A leucine on the face of a helix, next to an exposed strand edge, marks this site on bacterial S-adenosylmethionine decarboxylase proenzyme. The binder is a nanobody, numbered sequentially along its chain rather than by an antibody scheme. All structures and binding changes here are computed predictions, not laboratory measurements.

Target sequence: MEHLGRHLILEYWEATNLDNPELTERALTEAALAGGATLLSVRTHQFAPQGVSGVAIIAESHISIHTWPEYNYAAVDIFTCGDRVDPHKMDEVLSRYFRPKRKNITEMLRGLRMEDEVGEDVTADLPEIAAVEAGQL

Starting nanobody: QVQLQESGGGLVQPGGSLRLSCAASGSLDDKYYVGWYRQVPGKERELVATILSDDKKTFADSARGRFTISRGNAKNTVYLQMNNLKPEDTAVYYCWSLKLGSSTESTWGQGTQVTVSS

Modelled complex:
């Protein structure tokens, strides 16, 4: 079986610095660089009364974050393709900025491809694909 | 949006040195991340070295210990000093920048060829 990408889904609990769009922009930029990604753009948005959404577009896909300062929580996505980039280095940088005391990491292999039998369509309407074991932490 | 222009590429023997320069159309002050990527035909661009907004520097493993990155005194120039060059360093080298403080796109130069050959 082959996969097209790796998707780290991270839960940052008991985190800090969650309501600062400039810091979030810096964190996303430095995470992309530390992982060896080709950084294309970065955007952040601060919500009222609080919270930040941010995304870094990389040639290898993306890094995103959405924060809930009121719960000391951030939801982080790191999606990468190819072998050149290291999403765990990206998590390390983000963790230095947001300092979660508790993390949960789920890694999913995306675009998992299986050989079809001749003349059969695997499924047109079923979105569910079983994740490879690493994506079920 | 600044425009970037590389220079200093060329042909050099293994073990030699080159200094690449990147000239910007405006100041690359402390609100800019700046750096260098390189690309071999048929492959993706890869990071070589960066200067972060606080003057911290990062290097790809392939460059660490051999390459140095610096800003010029005039604030519109970035240099990549490449020492102990190897054939594997042959590529087109691109200057790169990103301005902090708003939703922005990366800016790329047109590239300068570096060829390391006997």
């Amino acid at each position: 079986m082959e996969h097209l990408g790796r998707h780290l889904i991270l839960e940052y609990w008991e985190a800090t610095n969650l309501d600062n769009p400039e810091l979030t922009e810096r964190a996303l930029t430095e995470a992309a660089l530390a992982g060896g990604a080709t950084l294309l753009s970065v955007r952040t948005h601060q919500f009222a009364p609080q919270g930040v959404s941010g995304v870094a577009i990389i040639a290898e896909s993306h890094i995103s974050i959405h924060t809930w300062p009121e719960y000391n929580y951030a939801a982080v996505d790191i999606f990468t393709c190819g072998d050149r980039v290291d999403p765990h280095k990206m998590d390390e940088v983000l963790s230095r900025y947001f300092r979660p005391k508790r993390k949960n990491i789920t890694e999913m292999l995306r675009g998992l491809r299986m050989e079809d039998e001749v003349g059969e369509d695997v499924t047109a309407d079923l979105p569910e694909i079983a994740a490879v074991e690493a994506g079920q932490l | 949006q600044v425009q970037l222009q590389e220079s200093g590429g060329g042909l050099v023997q293994p073990g030699g040195s080159l200094r690449l320069s990147c000239a910007a159309s405006g100041s690359l002050d402390d609100k800019y991340y700046v750096g260098w990527y390189r690309q071999v035909p048929g492959k993706e661009r890869e990071l070589v070295a960066t200067i972060l907004s606080d003057d911290k520097k990062t290097f790809a493993d392939s460059a660490r210990g051999r390459f140095t990155i610096s800003r010029g005194n005039a604030k519109n120039t970035v240099y990549l000093q490449m020492n102990n060059l190897k054939p594997e360093d042959t590529a087109v080298y691109y200057c790169w920048s990103l301005k902090l403080g708003s939703s922005t796109e990366s800016t790329w130069g047109q590239g300068t060829q570096v060829t390391v050959s006997s």

In the starting model, the nanobody's Y33, L47, T50 and W96 surround that leucine, the target's L33. CDR3 pairs backbone to backbone with the target strand at L40 and V42, while framework residues meet the target's T38 and R84. Each candidate is compared with the parent sequence, the best design up to that point.

The S103->I/S106->K candidate is predicted to bind far worse and is dropped. In the parent, CDR3's S103 rests against the target's R43, while S106 sits against L40 and hydrogen-bonds to the backbone of L39 and L40. The candidate has no reliable pose. A long, charged lysine may crowd the strand pairing, but this comparison cannot separate the substitutions.

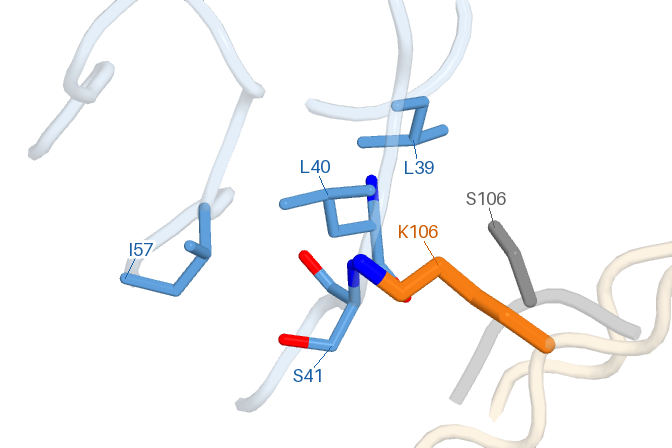
S106->K, overlaid on the parent's pose, near target L39, L40 and S41, with the old side chain gray, the new one orange and target residues blue. Throughout, dashed lines are the polar contacts of just the one model drawn; some don't hold up in repeat predictions, and the text doesn't count them.

With T104->S/S106->A, predicted affinity goes up, and this becomes the parent sequence. S104 keeps the backbone pairing with the target's V42 and adds a hydrogen bond to E25. A106 gives up the serine hydroxyl's bonding but still pairs with and touches L40, and the nanobody's W96 now hydrogen-bonds to the L39 backbone. Small side chains appear to suit this stretch, though neither substitution can take sole credit.

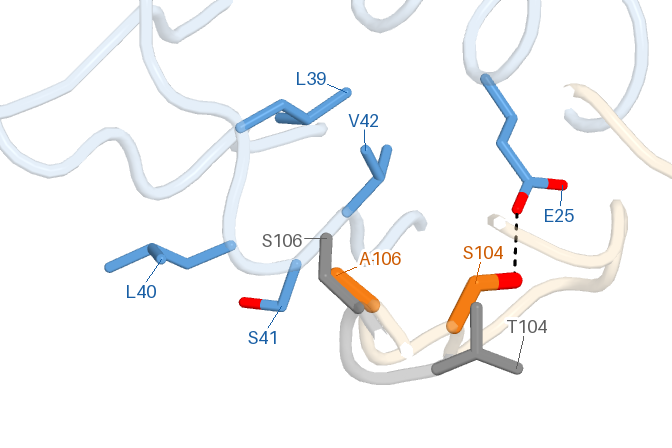
T104->S/S106->A beside target E25 and the stretch from L39 to V42.

Per the model, L98->W/S104->I probably impairs recognition, so the parent stays. CDR3's L98 lies against the target's T29; tryptophan also reaches L39, S41 and V42 and hydrogen-bonds to E25. I104 leans on R43 but cannot make serine's bond to E25. Elsewhere, the nanobody's Y37 loses its bond to L39, A106 loses its packing against L40, and R64 approaches the target's like-charged K89. The added bulk may disturb the fit more than the new contacts repay.

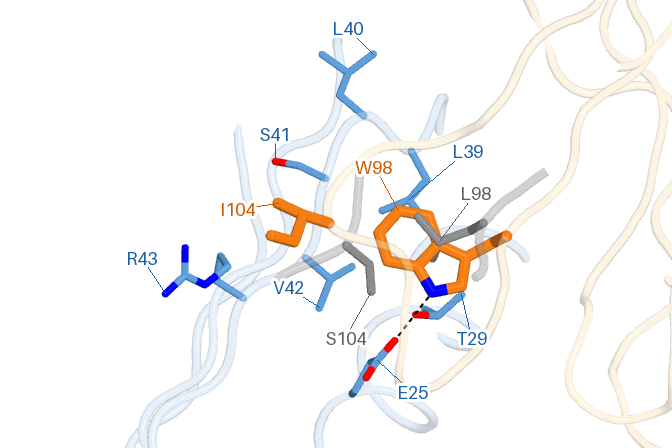
L98->W/S104->I among target E25, T29, L39, S41, V42 and R43.

Against the target, Y33->H/G101->D is modelled to perform worse than the parent sequence. CDR1's Y33 covers the target's T29, E30 and L33 and hydrogen-bonds to E30, whereas the shorter histidine retains only T29. In CDR3, D101 keeps glycine's backbone bond to the target's E25 but puts a negative charge beside that glutamate. Lost helix coverage and charge repulsion are both plausible costs.

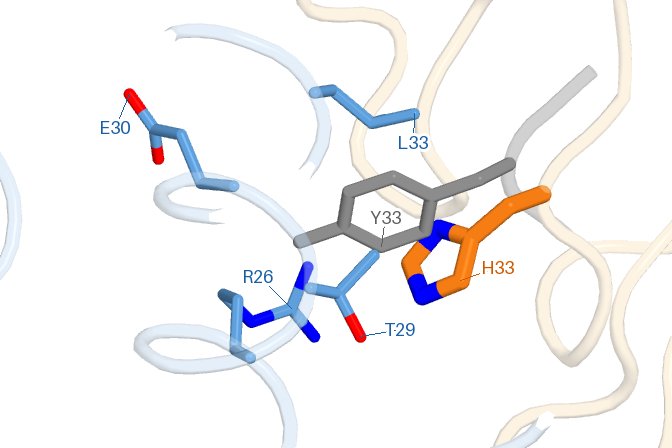
Y33->H facing target R26, T29, E30 and L33.

The T50->L/L52->I candidate is dropped, with far weaker binding predicted. These CDR2 positions face the helix, T50 against the target's L33 and L52 against E30. The model cannot place the candidate with confidence, so there are no new contacts to show which substitution is responsible.

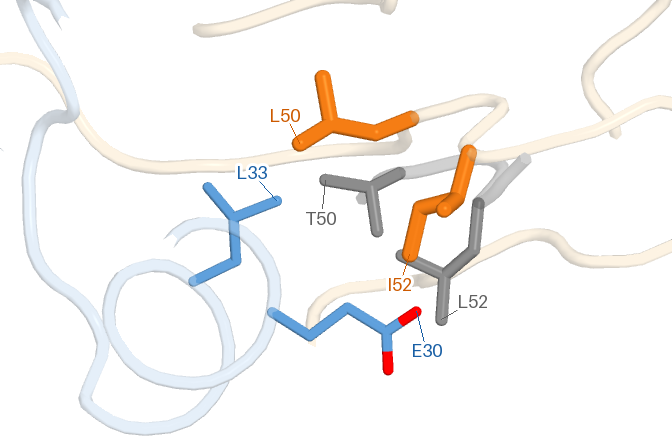
T50->L/L52->I opposite target E30 and L33.

For A106->K, predicted affinity falls steeply, and the parent is retained. Alanine fits against the target's L40 where the backbones pair; with lysine, no dependable pose emerges. Lysine here is therefore enough to account for the result of S103->I/S106->K, probably because this position has little room for a long, charged side chain.

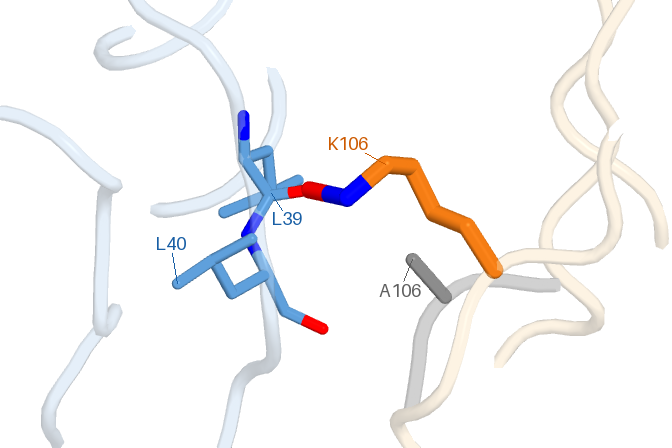
A106->K next to target L39 and L40.

The model suggests that W96->L/S102->L severely impairs recognition, and it is set aside. The nanobody's W96 spans the target's L33 and L39 and hydrogen-bonds to the L39 backbone. Leucine lacks both the broad ring and its NH, and only grazes T38 and L39. Position 102 stays marginal, brushing R43 instead of E25. The nanobody's Y33 also lets go of E30 and Y37 loses its bond to L39, despite a new salt bridge from D54 to the target's R26. Removing tryptophan is the likelier cause, although it is not tested alone.

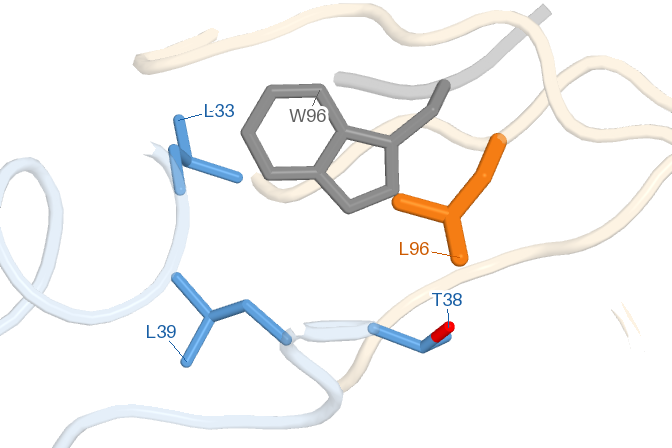
W96->L near target L33, T38 and L39.

L52->I alone is expected to outperform the parent sequence and replaces it. Leucine lies against the target's E30, while isoleucine makes no lasting target contact. In CDR3, L98 gains packing against the target's L39 and L100 against R26, so the benefit may be indirect, through a small change in how the nanobody sits. The result also points to T50->L as the likely problem in the earlier pair, perhaps because leucine crowds the target's L33.

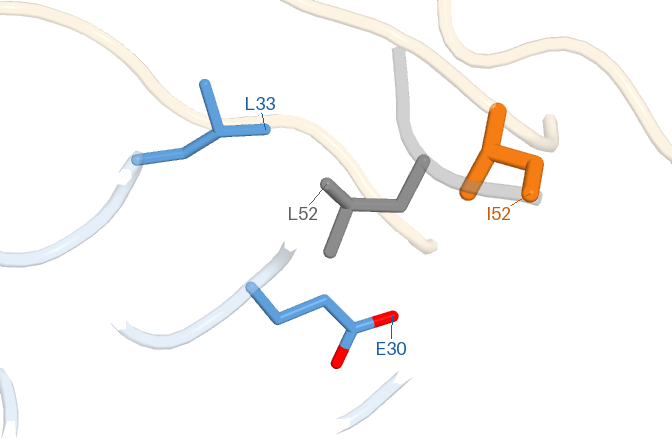
L52->I near target E30 and L33.

The T58->L candidate is predicted to bind worse and is not kept. CDR2's threonine only skims the target's L33, while leucine settles against L33 and A34, and the nanobody's I52 now meets E30. However, the nanobody's Y33 loses both its packing and its hydrogen bond with E30. Extra hydrophobic contact at this end of the helix seems to come at the expense of a more useful interaction.

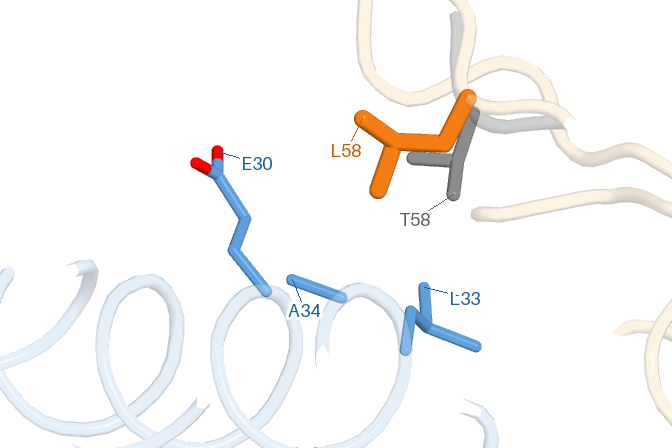
T58->L alongside target E30, L33 and A34.

With S104->R, computed affinity goes down, leaving the parent in place. The backbone pairing with the target's V42 survives, but the hydrogen bond to E25 does not. Arginine instead lies against the target's R43, where the neighboring positive charges probably add to the cost.

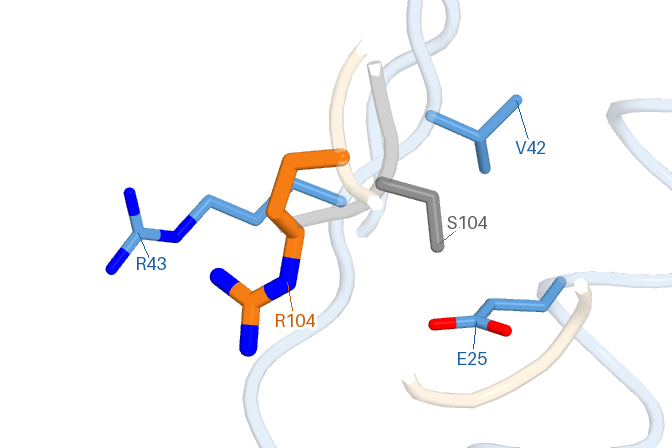
S104->R with target E25, V42 and R43.

Per the model, E105->Q probably leaves recognition intact, and the parent is unchanged. This CDR3 glutamate makes only glancing contact with the target's L40 and S41. Glutamine packs against S41, while the nanobody's L98 loses its contact with L39. The negative charge appears dispensable here.

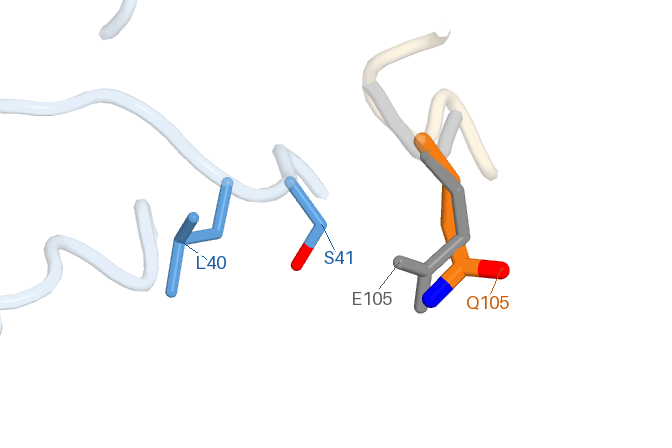
E105->Q beside target L40 and S41.

S104->K is modelled to perform worse than the parent sequence and is discarded. Lysine only brushes the target's S41 and V42, losing both the E25 bond and the V42 backbone pairing. Threonine, isoleucine, arginine and lysine all lack serine's bond to E25 in these models, which suggests that a small hydroxyl side chain fits best.

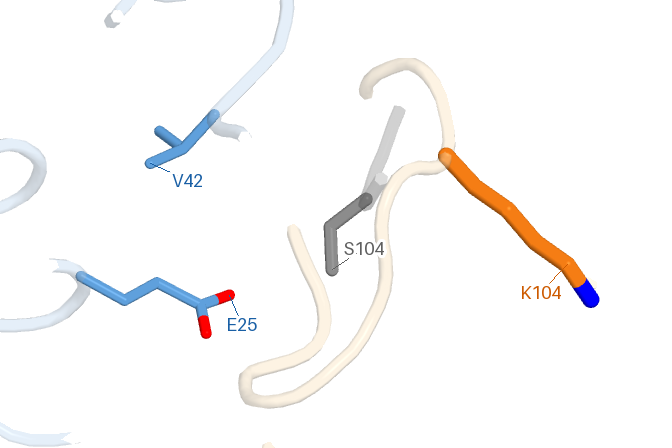
S104->K near target E25 and V42.

The S103->N candidate brings no predicted gain or loss and is not carried forward. In the parent, this CDR3 serine makes only slight contact with the target's V42 and R43. Asparagine rests more fully against R43, but that contact seems to add little.

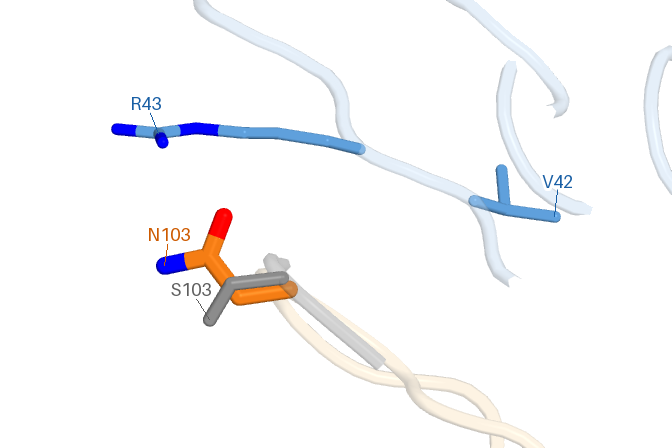
S103->N next to target V42 and R43.

For D29->S, predicted affinity is flat, so the parent stands. Neither residue at this CDR1 position makes steady contact with the target, consistent with its charge mattering little.

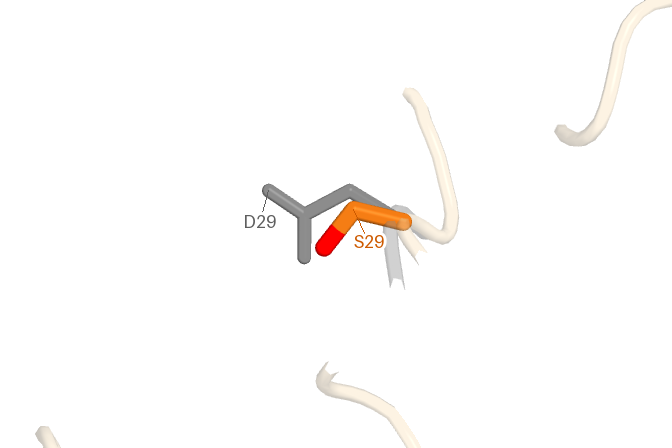
D29->S, with no target residue close enough to be drawn.

According to the model, K56->S probably enhances recognition, and it is adopted. CDR2's lysine lies against the target's E30 and forms a salt bridge with it, whereas serine hardly reaches E30. The contacts do not explain the gain, although an exposed salt bridge can be worth little once the costs of shedding water and restraining a flexible lysine are paid.

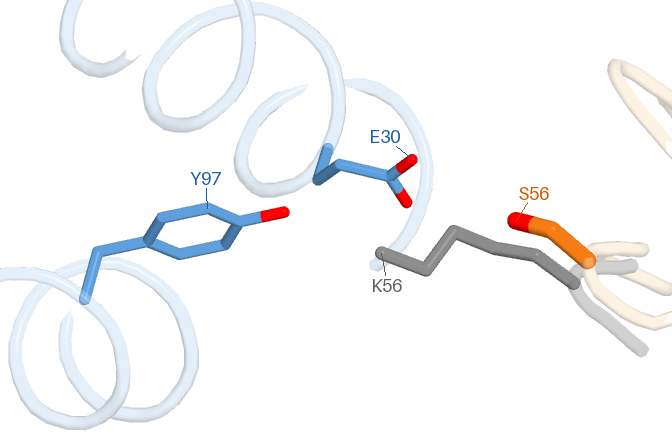
K56->S with target E30 and Y97.

The best design overall carries L52->I/K56->S/T104->S/S106->A. It is predicted to bind far better than the starting nanobody, with a confidently modelled interface.

Final nanobody: QVQLQESGGGLVQPGGSLRLSCAASGSLDDKYYVGWYRQVPGKERELVATIISDDSKTFADSARGRFTISRGNAKNTVYLQMNNLKPEDTAVYYCWSLKLGSSSEATWGQGTQVTVSS

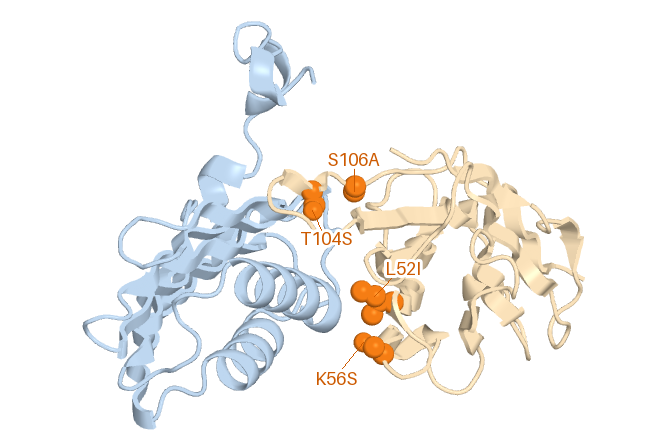
The whole final complex, with the target pale blue, the nanobody pale orange and side chains that differ from the start as orange spheres.

The predictions favor a binder that encloses the target's L33 while pairing with the neighboring strand. On the helix side, they favor nanobody Y33, whose ring covers T29, E30 and L33 and whose hydroxyl can bond to E30, and W96, which bridges L33 and L39. L47 and compact threonines at 50 and 58 complete that enclosure, with isoleucine preferred at 52 and serine at 56. Along the strand, they favor small residues: alanine at 106 paired with the target's L40, and serine at 104 paired with V42 and bonded to E25. The nanobody's Y37, R45 and W108 hold the target loop around T38, and E44 forms a salt bridge with the target's R84, though these framework positions are untested.

The modelled results argue against lysine at 106, long or positive side chains at 104, and leucine at 58 and probably 50. With less certainty, because the substitutions come in pairs, they also disfavor shrinking the aromatics at 33 and 96, enlarging L98, or placing an acid at 101 beside the target's E25. Nanobody positions 29, 103 and 105 tolerate the polar substitutions tried. On this target, preserving the aromatic contacts and strand pairing appears to matter more than adding contacts with larger side chains.